Shaping a minibinder against a bacterial hydrolase

The target is a bacterial hydrolase, or possibly one domain of it: MVTITLSSFPCPCCGYIVFDGPPGSYDICPICFWEDDLSQLRFARMGGGANRTSLLEAQRNFADSGGVSEPRFRQQVRAPSTLDRRDPSWRPLDENDNHVEDPTPGADYGAAYPADPTTLYYWRPTFWRRRS

The starting design is a minibinder of 65 residues: NSFSKEFLYGIYRSAIPIHIERLDILSNKLEKYGDKLSEEEKKKIIESMESIIEKIEYKIELMKQ

Computed backbone of the complex, before any changes:
């Protein structure tokens, strides 16, 4: 099997495979404008990182606002085409994602990240499942 | 909840050089191959650069506060 050298990693906001590196690349999704901030993937309900919105809020905006993570960026994105591929297992966060961490005030949010950051993809069976 | 200002500075220090590297790659592509690219290909590159610039401006705005 020949390895495709194009984008290999999904955007967690829209599920489209648009990133060239694993979580934490700081690339910007061209479909929804989400910036790949590792901390906002781990702490998916937390805003004010590289993105103004949290991942959860961005996913809701994408679904509700017609394809953009923040309404203010509507003019900066493009709709997916038939050439775009989506992670078939991707889904938005829901109330059953109880193992996705919430930050503790005063905690060191930079500590204790997994060696393989793709284990922060909450929708996959490989999800890291750190104790909350 | 919000990230502390110290943590945010760390995010910005990591992200901005990556954004600049991406802009340099895209700028070089336009310089080297611009006359050979279709209007659609050039538009896609320019749109990518604009998106990266927007993210940089956001981070600068926050660091100024």
């Amino acid at each position: 099997m020949v390895t495709i050298t194009l984008s290999s990693f999904p955007c967690p906001c829209c599920g489209y495979i648009v990133f060239d590196g694993p979580p934490g690349s700081y690339d910007i999704c061209p479909i929804c404008f989400w910036e790949d901030d590792l901390s906002q993937l781990r702490f998916a309900r937390m805003g004010g990182g590289a993105n103004r919105t949290s991942l959860l809020e961005a996913q809701r905006n994408f679904a509700d606002s017609g394809g953009v993570s923040e309404p203010r960026f509507r003019q900066q994105v493009r709709a997916p085409s038939t050439l775009d591929r989506r992670d078939p297992s991707w889904r938005p966060l829901d109330e059953n994602d109880n193992h996705v961490e919430d930050p503790t005030p005063g905690a060191d949010y930079g500590a204790a990240y997994p060696a393989d950051p793709t284990t922060l993809y909450y929708w996959r069976p490989t999800f890291w499942r750190r104790r909350s | 909840n919000s990230f502390s200002k110290e943590f945010l500075y760390g995010i910005y220090r990591s992200a901005i050089p990556i954004h600049i590297e991406r802009l340099d790659i895209l700028s070089n592509k336009l310089e080297k191959y611009g006359d050979k690219l279709s209007e659609e290909e050039k538009k896609k590159i320019i749109e990518s650069m604009e998106s990266i610039i927007e993210k940089i401006e956001y981070k600068i705005e926050l660091m100024k506060q």

Every structure here is a computed model of binder and target together, and every outcome is a prediction from such models, not a measurement.

The binder lays two helices against the target. Its Phe3, in the opening loop, and Phe7, in the first helix, rest on a patch that includes target Ser39 and Tyr109. Binder Ile11, Ser14, Ala15 and Ile18 gather around target Tyr26, while His19 hydrogen-bonds to target Glu35 and Arg22 pairs with target Asp27. On the second helix, Lys55 and Lys59 form salt bridges with target Glu35, and Tyr58 lies along the target loop from Gly49 to Arg52. Each mutant is made from, and compared with, the best binder so far, called the working design. All substitutions are in the binder.

1. The first mutant has leucine in place of Phe7, whose ring lies against target Ser39, Tyr109 and Gly110. The substitution is predicted to weaken binding, so Phe7 stays. The mutant cannot be placed reliably on the target, but a branched side chain plausibly covers this patch less well than a flat aromatic ring.

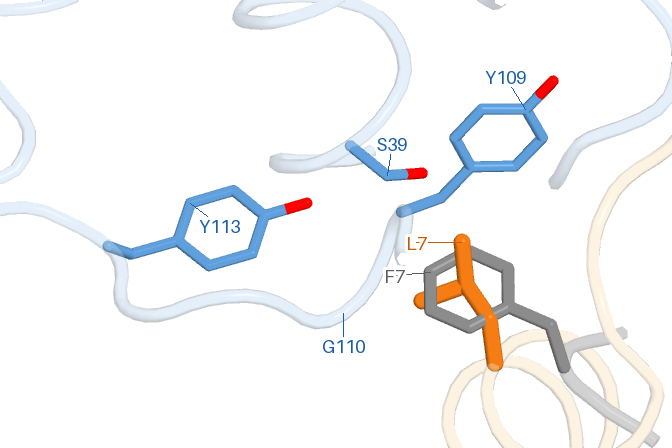
Leucine (orange) in place of binder Phe7 (gray), with target Ser39, Tyr109, Gly110 and Tyr113 in blue. Here and below, any dashes link polar atoms that lie close in one sampled model; the text follows the consensus of the predictions, so the two can differ.

2. Glycine in place of Ala15 comes with serine in place of Lys44. Ala15 touches target Tyr26, while Lys44 has no steady partner on the target. The pair is predicted to be deleterious and is dropped. No dependable binding position emerges. Glycine removes a methyl group and tends to loosen helices, which may matter, but neither substitution is tested alone.

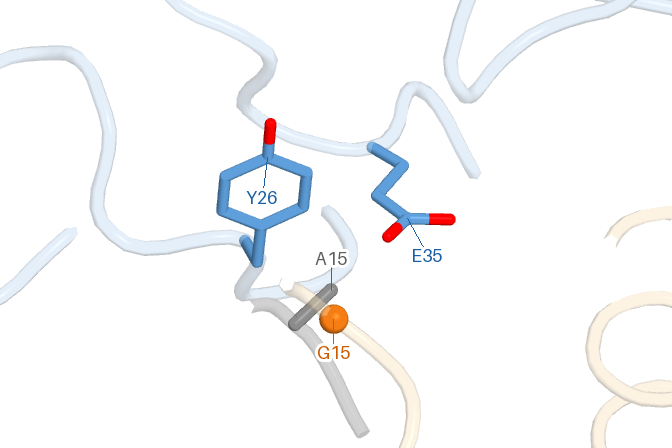
Glycine in place of binder Ala15, with target Tyr26 and Glu35.

3. Valine goes in place of Ile18, another neighbor of target Tyr26. This is predicted to strengthen binding, and Val18 enters the working design. Valine still leans on Tyr26, so the contacts do not explain the gain. Perhaps the shorter hydrophobic side chain fits more easily beside the ring.

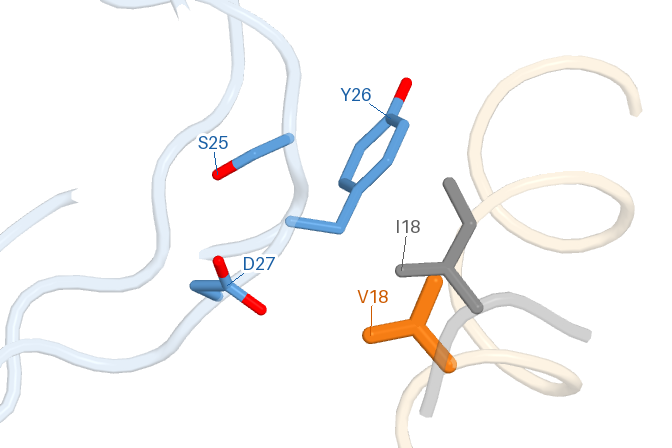
Valine in place of binder Ile18, with target Ser25, Tyr26 and Asp27.

4. Lysine in place of Glu54 reverses the charge of a residue that, in the working design, forms a salt bridge with target Arg72 and touches target Phe73. Binding is predicted to weaken greatly, and Glu54 is retained. The mutant's placement is uncertain, but a likely cause is that attraction to the arginine turns into repulsion.

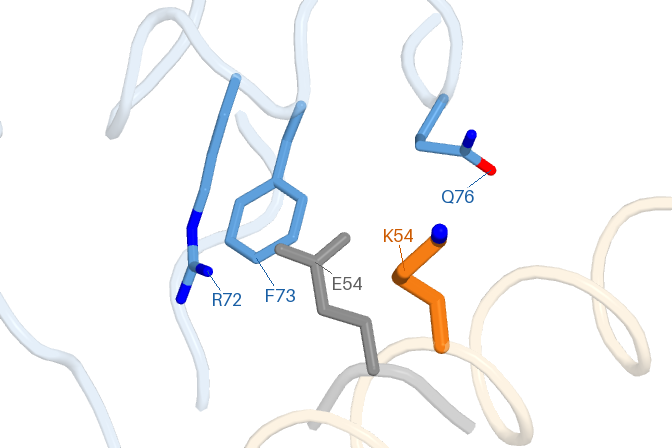
Lysine in place of binder Glu54, with target Arg72, Phe73 and Gln76.

5. This mutant carries phenylalanine in place of Asn1, which only grazes target Met46 and Pro105. It is predicted to be strongly deleterious and is set aside. The new ring reaches target Tyr109, but binder Tyr58 loses its packing against target Asn51, and binder Lys59 against target Ala50. A new contact at the chain's tip may come at the expense of the second helix's fit.

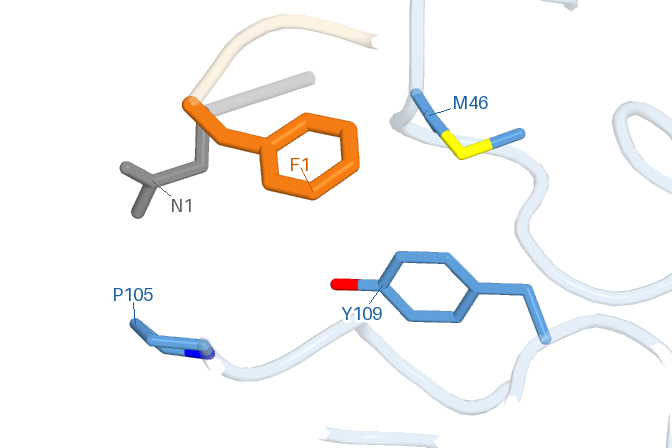
Phenylalanine in place of binder Asn1, with target Met46, Pro105 and Tyr109.

6. Asparagine in place of Glu47 is paired with leucine in place of Ser48. Both original residues brush target Gln76, and Glu47 also brushes target Gln75. The combination is predicted to be roughly neutral, leaving the working design as it is. Asn47 makes only glancing contact with Gln76, and Leu48 meets target Phe33. Binder Tyr58, however, loses its hydrogen bond to the target's Gly49 backbone and its packing on target Ala50 and Asn51, so gains and losses may cancel.

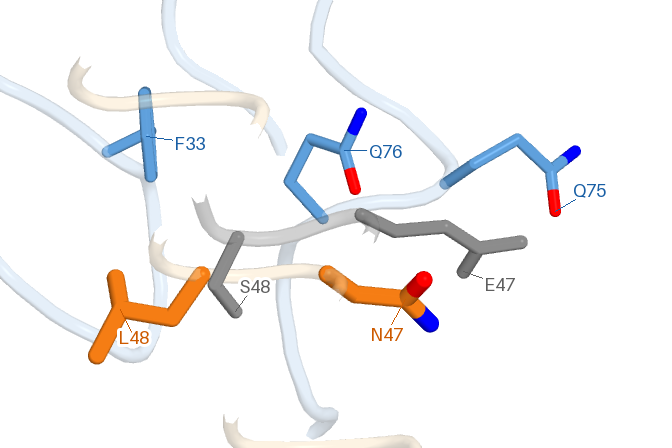
Leucine in place of binder Ser48 and asparagine in place of Glu47, with target Phe33, Gln75 and Gln76.

7. Next is leucine in place of His19, which sits against target Ile28 and Glu35 and hydrogen-bonds to the latter. The substitution is predicted to weaken binding and is not kept. Leucine touches only Ile28. Although binder Ser51 gains target Phe73, binder Phe3 leaves target Ser39 and Gln40, and binder Lys55 loses its hydrogen bond to target Asn51. The Glu35 carboxylate probably needs a hydrogen-bond donor here, which leucine lacks.

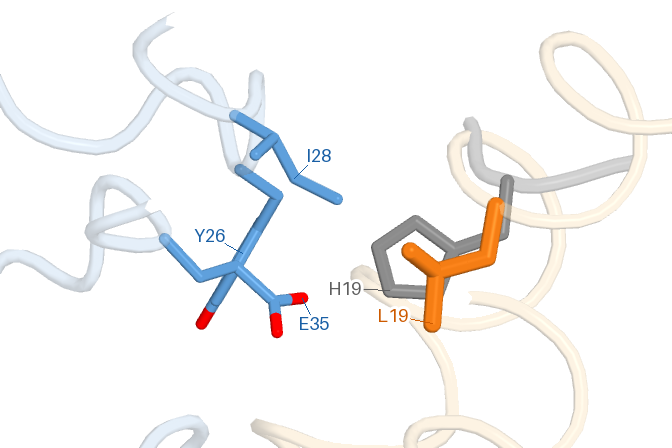
Leucine in place of binder His19, with target Tyr26, Ile28 and Glu35.

8. Leucine in place of Lys59 changes a residue that pairs with target Glu35 and rests on target Ala50. The mutant is predicted to bind far more weakly, so Lys59 remains. The model gives no trustworthy arrangement of the complex. Leucine can mimic lysine's hydrocarbon stem but not its charge, which points to the missing salt bridge.

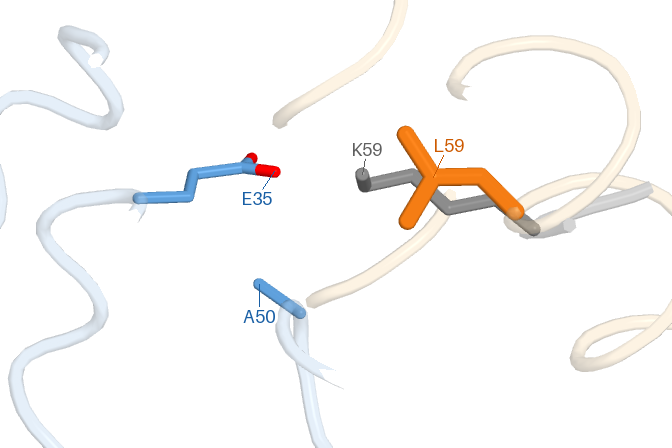
Leucine in place of binder Lys59, laid onto the earlier design's pose, with target Glu35 and Ala50.

9. In the opening loop, aspartate goes in place of Ser4, which lightly touches target Tyr109. This is predicted to be deleterious, and Ser4 stays. Asp4 makes no steady contact with the target, and losing so faint a touch does little to explain the result.

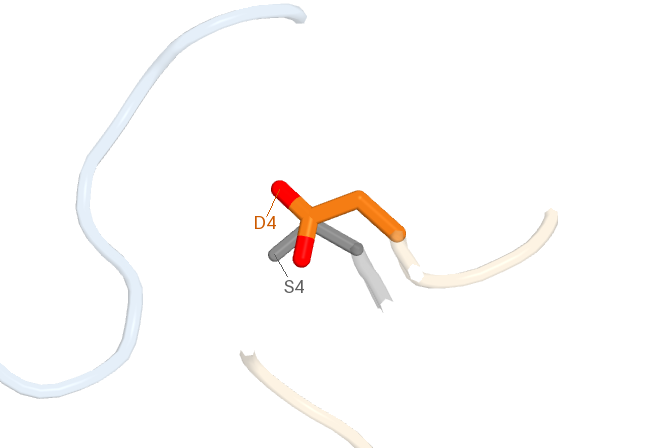
Aspartate in place of binder Ser4, with no target residue near enough to be drawn.

10. This mutant combines tyrosine in place of His19 with tryptophan in place of Tyr58. His19 contacts target Ile28 and Glu35, while Tyr58 hydrogen-bonds to the target's Gly49 backbone and lies over target Ala50, Asn51 and Arg52. Together they are predicted to weaken binding sharply, and both are discarded. The binder finds no well-defined position. Either larger ring could crowd its site, and tryptophan lacks tyrosine's hydroxyl, but their effects cannot be separated.

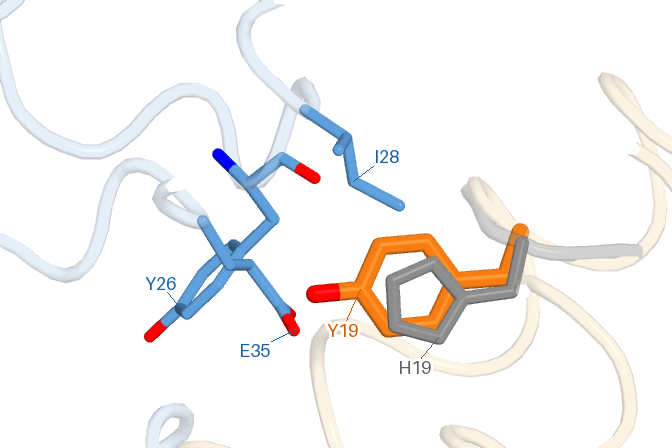
Tyrosine in place of binder His19, laid onto the earlier design's pose, with target Tyr26, Ile28 and Glu35.

11. Asparagine stands in place of Ala15, whose methyl group meets target Tyr26. The change is predicted to be strongly deleterious, so alanine is retained. Asn15 keeps the Tyr26 contact and adds a hydrogen bond to target Glu35. Elsewhere, binder Ser51 gains target Phe73 and binder Tyr58 loses target Ala50. These contacts hardly account for so large a penalty; there may be little room for anything bigger than alanine.

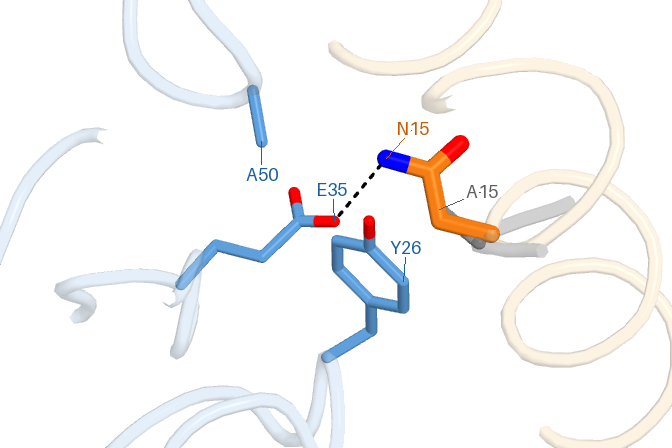
Asparagine in place of binder Ala15, with target Tyr26, Glu35 and Ala50.

12. Glutamine in place of Ser48 accompanies tyrosine in place of Lys55. Ser48 skims target Gln76. Lys55 runs past target Ile28, Phe33 and Phe73, forms a salt bridge with target Glu35 and hydrogen-bonds to target Asn51. The pair is predicted to weaken binding greatly, and neither is adopted. The modeled complex is too uncertain to read. Losing the well-connected lysine is the likelier cause, though no mutant isolates it.

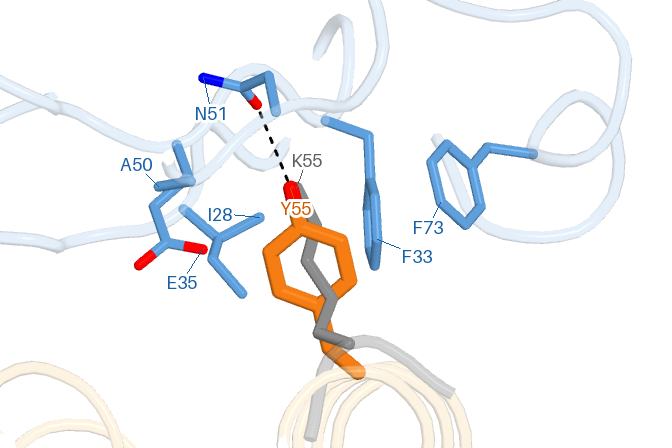
Tyrosine in place of binder Lys55, with target Ile28, Phe33, Glu35, Ala50, Asn51 and Phe73.

13. Here asparagine goes in place of His19, the neighbor of target Ile28 and hydrogen-bond partner of target Glu35. It is predicted to be beneficial, and Asn19 joins Val18 in the working design. The amide keeps the hydrogen bond while giving up the packing. Since leucine does the opposite and fares worse, a compact donor for Glu35 seems to matter more than contact with Ile28.

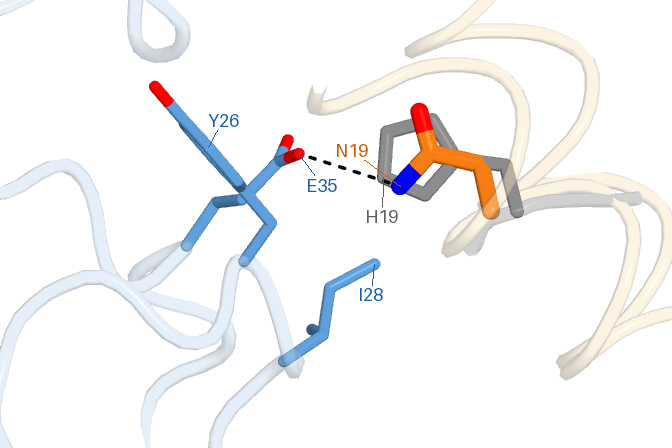
Asparagine in place of binder His19, with target Tyr26, Ile28 and Glu35.

14. Aspartate in place of Glu54 shortens the side chain that pairs with target Arg72. Binding is predicted to strengthen, so Asp54 is carried forward. The binder shifts, and in this model Asp54 touches target Phe33 without the salt bridge. Binder Ile11 reaches target Gly49, and binder Ser51 and Ile52 reach target Ile28, while binder Phe3 leaves target Ser39, Gln40 and Gly48. The shorter acid may let the helix settle closer while, unlike lysine, keeping a charge suited to the nearby arginine.

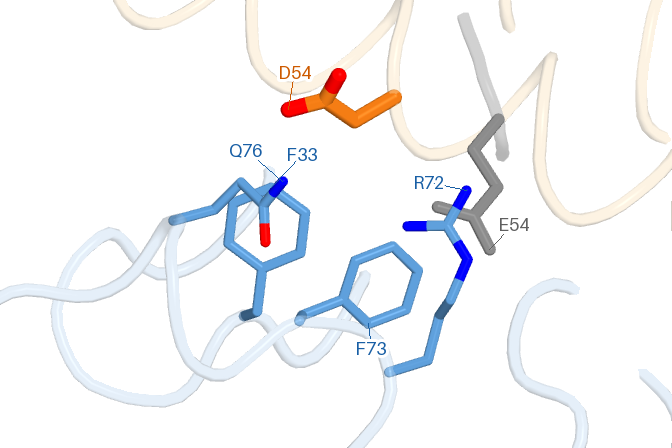
Aspartate in place of binder Glu54, with target Phe33, Arg72, Phe73 and Gln76.

15. Alanine is tried in place of Ser14, which has no steady target contact in the working design. The substitution is predicted to be deleterious and is left out. Ala14 meets target Tyr26 and the binder moves. Its Phe3 and Phe7 gain contacts around target Ser39, but Ile11 leaves target Gly49, and Ser51 and Ile52 leave target Ile28. The added contact may cost the binder a better overall seating.

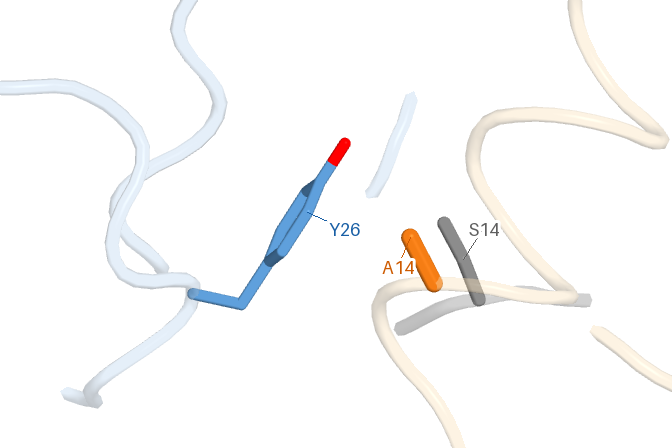
Alanine in place of binder Ser14, with the old binder laid onto the new pose beside target Tyr26.

16. This mutant has asparagine in place of Glu47, which now lacks a steady target contact, and valine in place of Ser51, which touches target Ile28 and Phe33. The pair is predicted to strengthen binding, and both are kept. Asn47 lies against target Gln76 and hydrogen-bonds to its backbone, while Val51 nestles among target Phe33, Phe73 and Gln76. As the binder shifts, its Phe3 and Phe7 regain target Ser39 and its Ile11 regains target Tyr26. Binder Asp54 and Lys55 stop packing against target Phe33, and binder Tyr58 loses a hydrogen bond to target Arg52. Valine plausibly suits the aromatic patch, but Asn47's only other appearance is in a neutral pair, so neither can take sole credit.

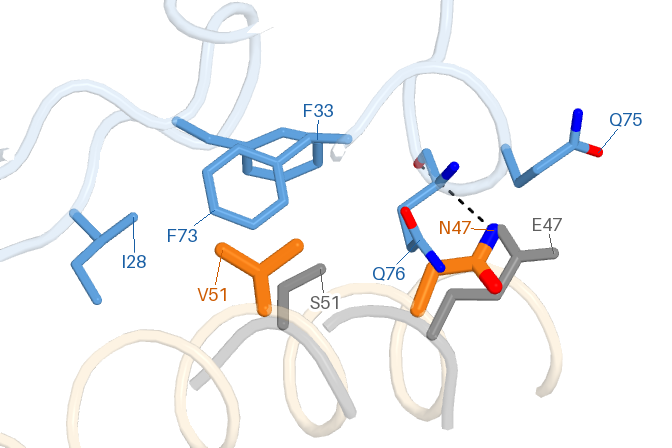
Valine in place of binder Ser51 and asparagine in place of Glu47, with the old binder laid onto the new pose beside target Ile28, Phe33, Phe73, Gln75 and Gln76.

The best design overall carries Val18, Asn19, Asn47, Val51 and Asp54, and is predicted to bind far better than the start: NSFSKEFLYGIYRSAIPVNIERLDILSNKLEKYGDKLSEEEKKKIINSMEVIIDKIEYKIELMKQ

Its interface is modeled with confidence, and here binder Asp54 forms salt bridges with target Arg52 and Arg72.

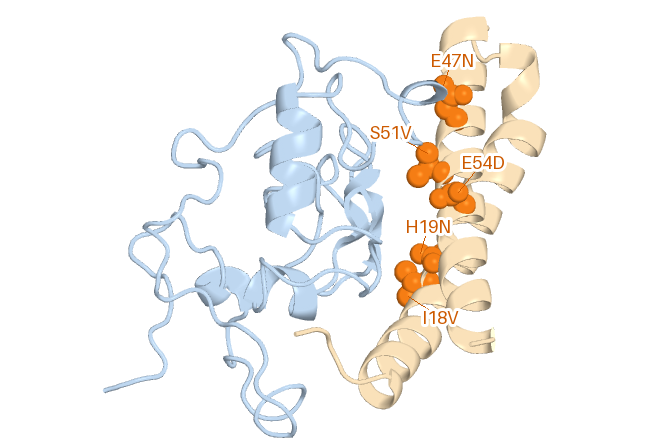
The whole final complex, with the target pale blue, the binder pale orange and the side chains that differ from the start as orange spheres.

Against this target, the predictions favor a binder that surrounds target Glu35 with polar partners: lysines at binder positions 55 and 59 and a compact hydrogen-bond donor at 19. They favor a short acid at 54, facing the target's arginines, and modest side chains around target Tyr26, namely serine at 14, alanine at 15 and valine at 18. Phenylalanine is preferred to leucine at 7, beside target Tyr109. Valine at 51 and asparagine at 47 are favored as a pair against target Phe33, Phe73 and Gln76. Binder Phe3, Ile11, Arg22 and Tyr58 also carry the modeled interface, though none is varied alone.

The predictions disfavor a positive charge at binder position 54, leucine where 19 or 59 meets target Glu35, asparagine at 15, and phenylalanine at 1 or aspartate at 4 in the opening loop. Larger aromatic rings at 19, 55 and 58 also fare poorly, though only in paired substitutions. Overall, they favor small or medium side chains that refine the fit over new contacts that disturb it elsewhere.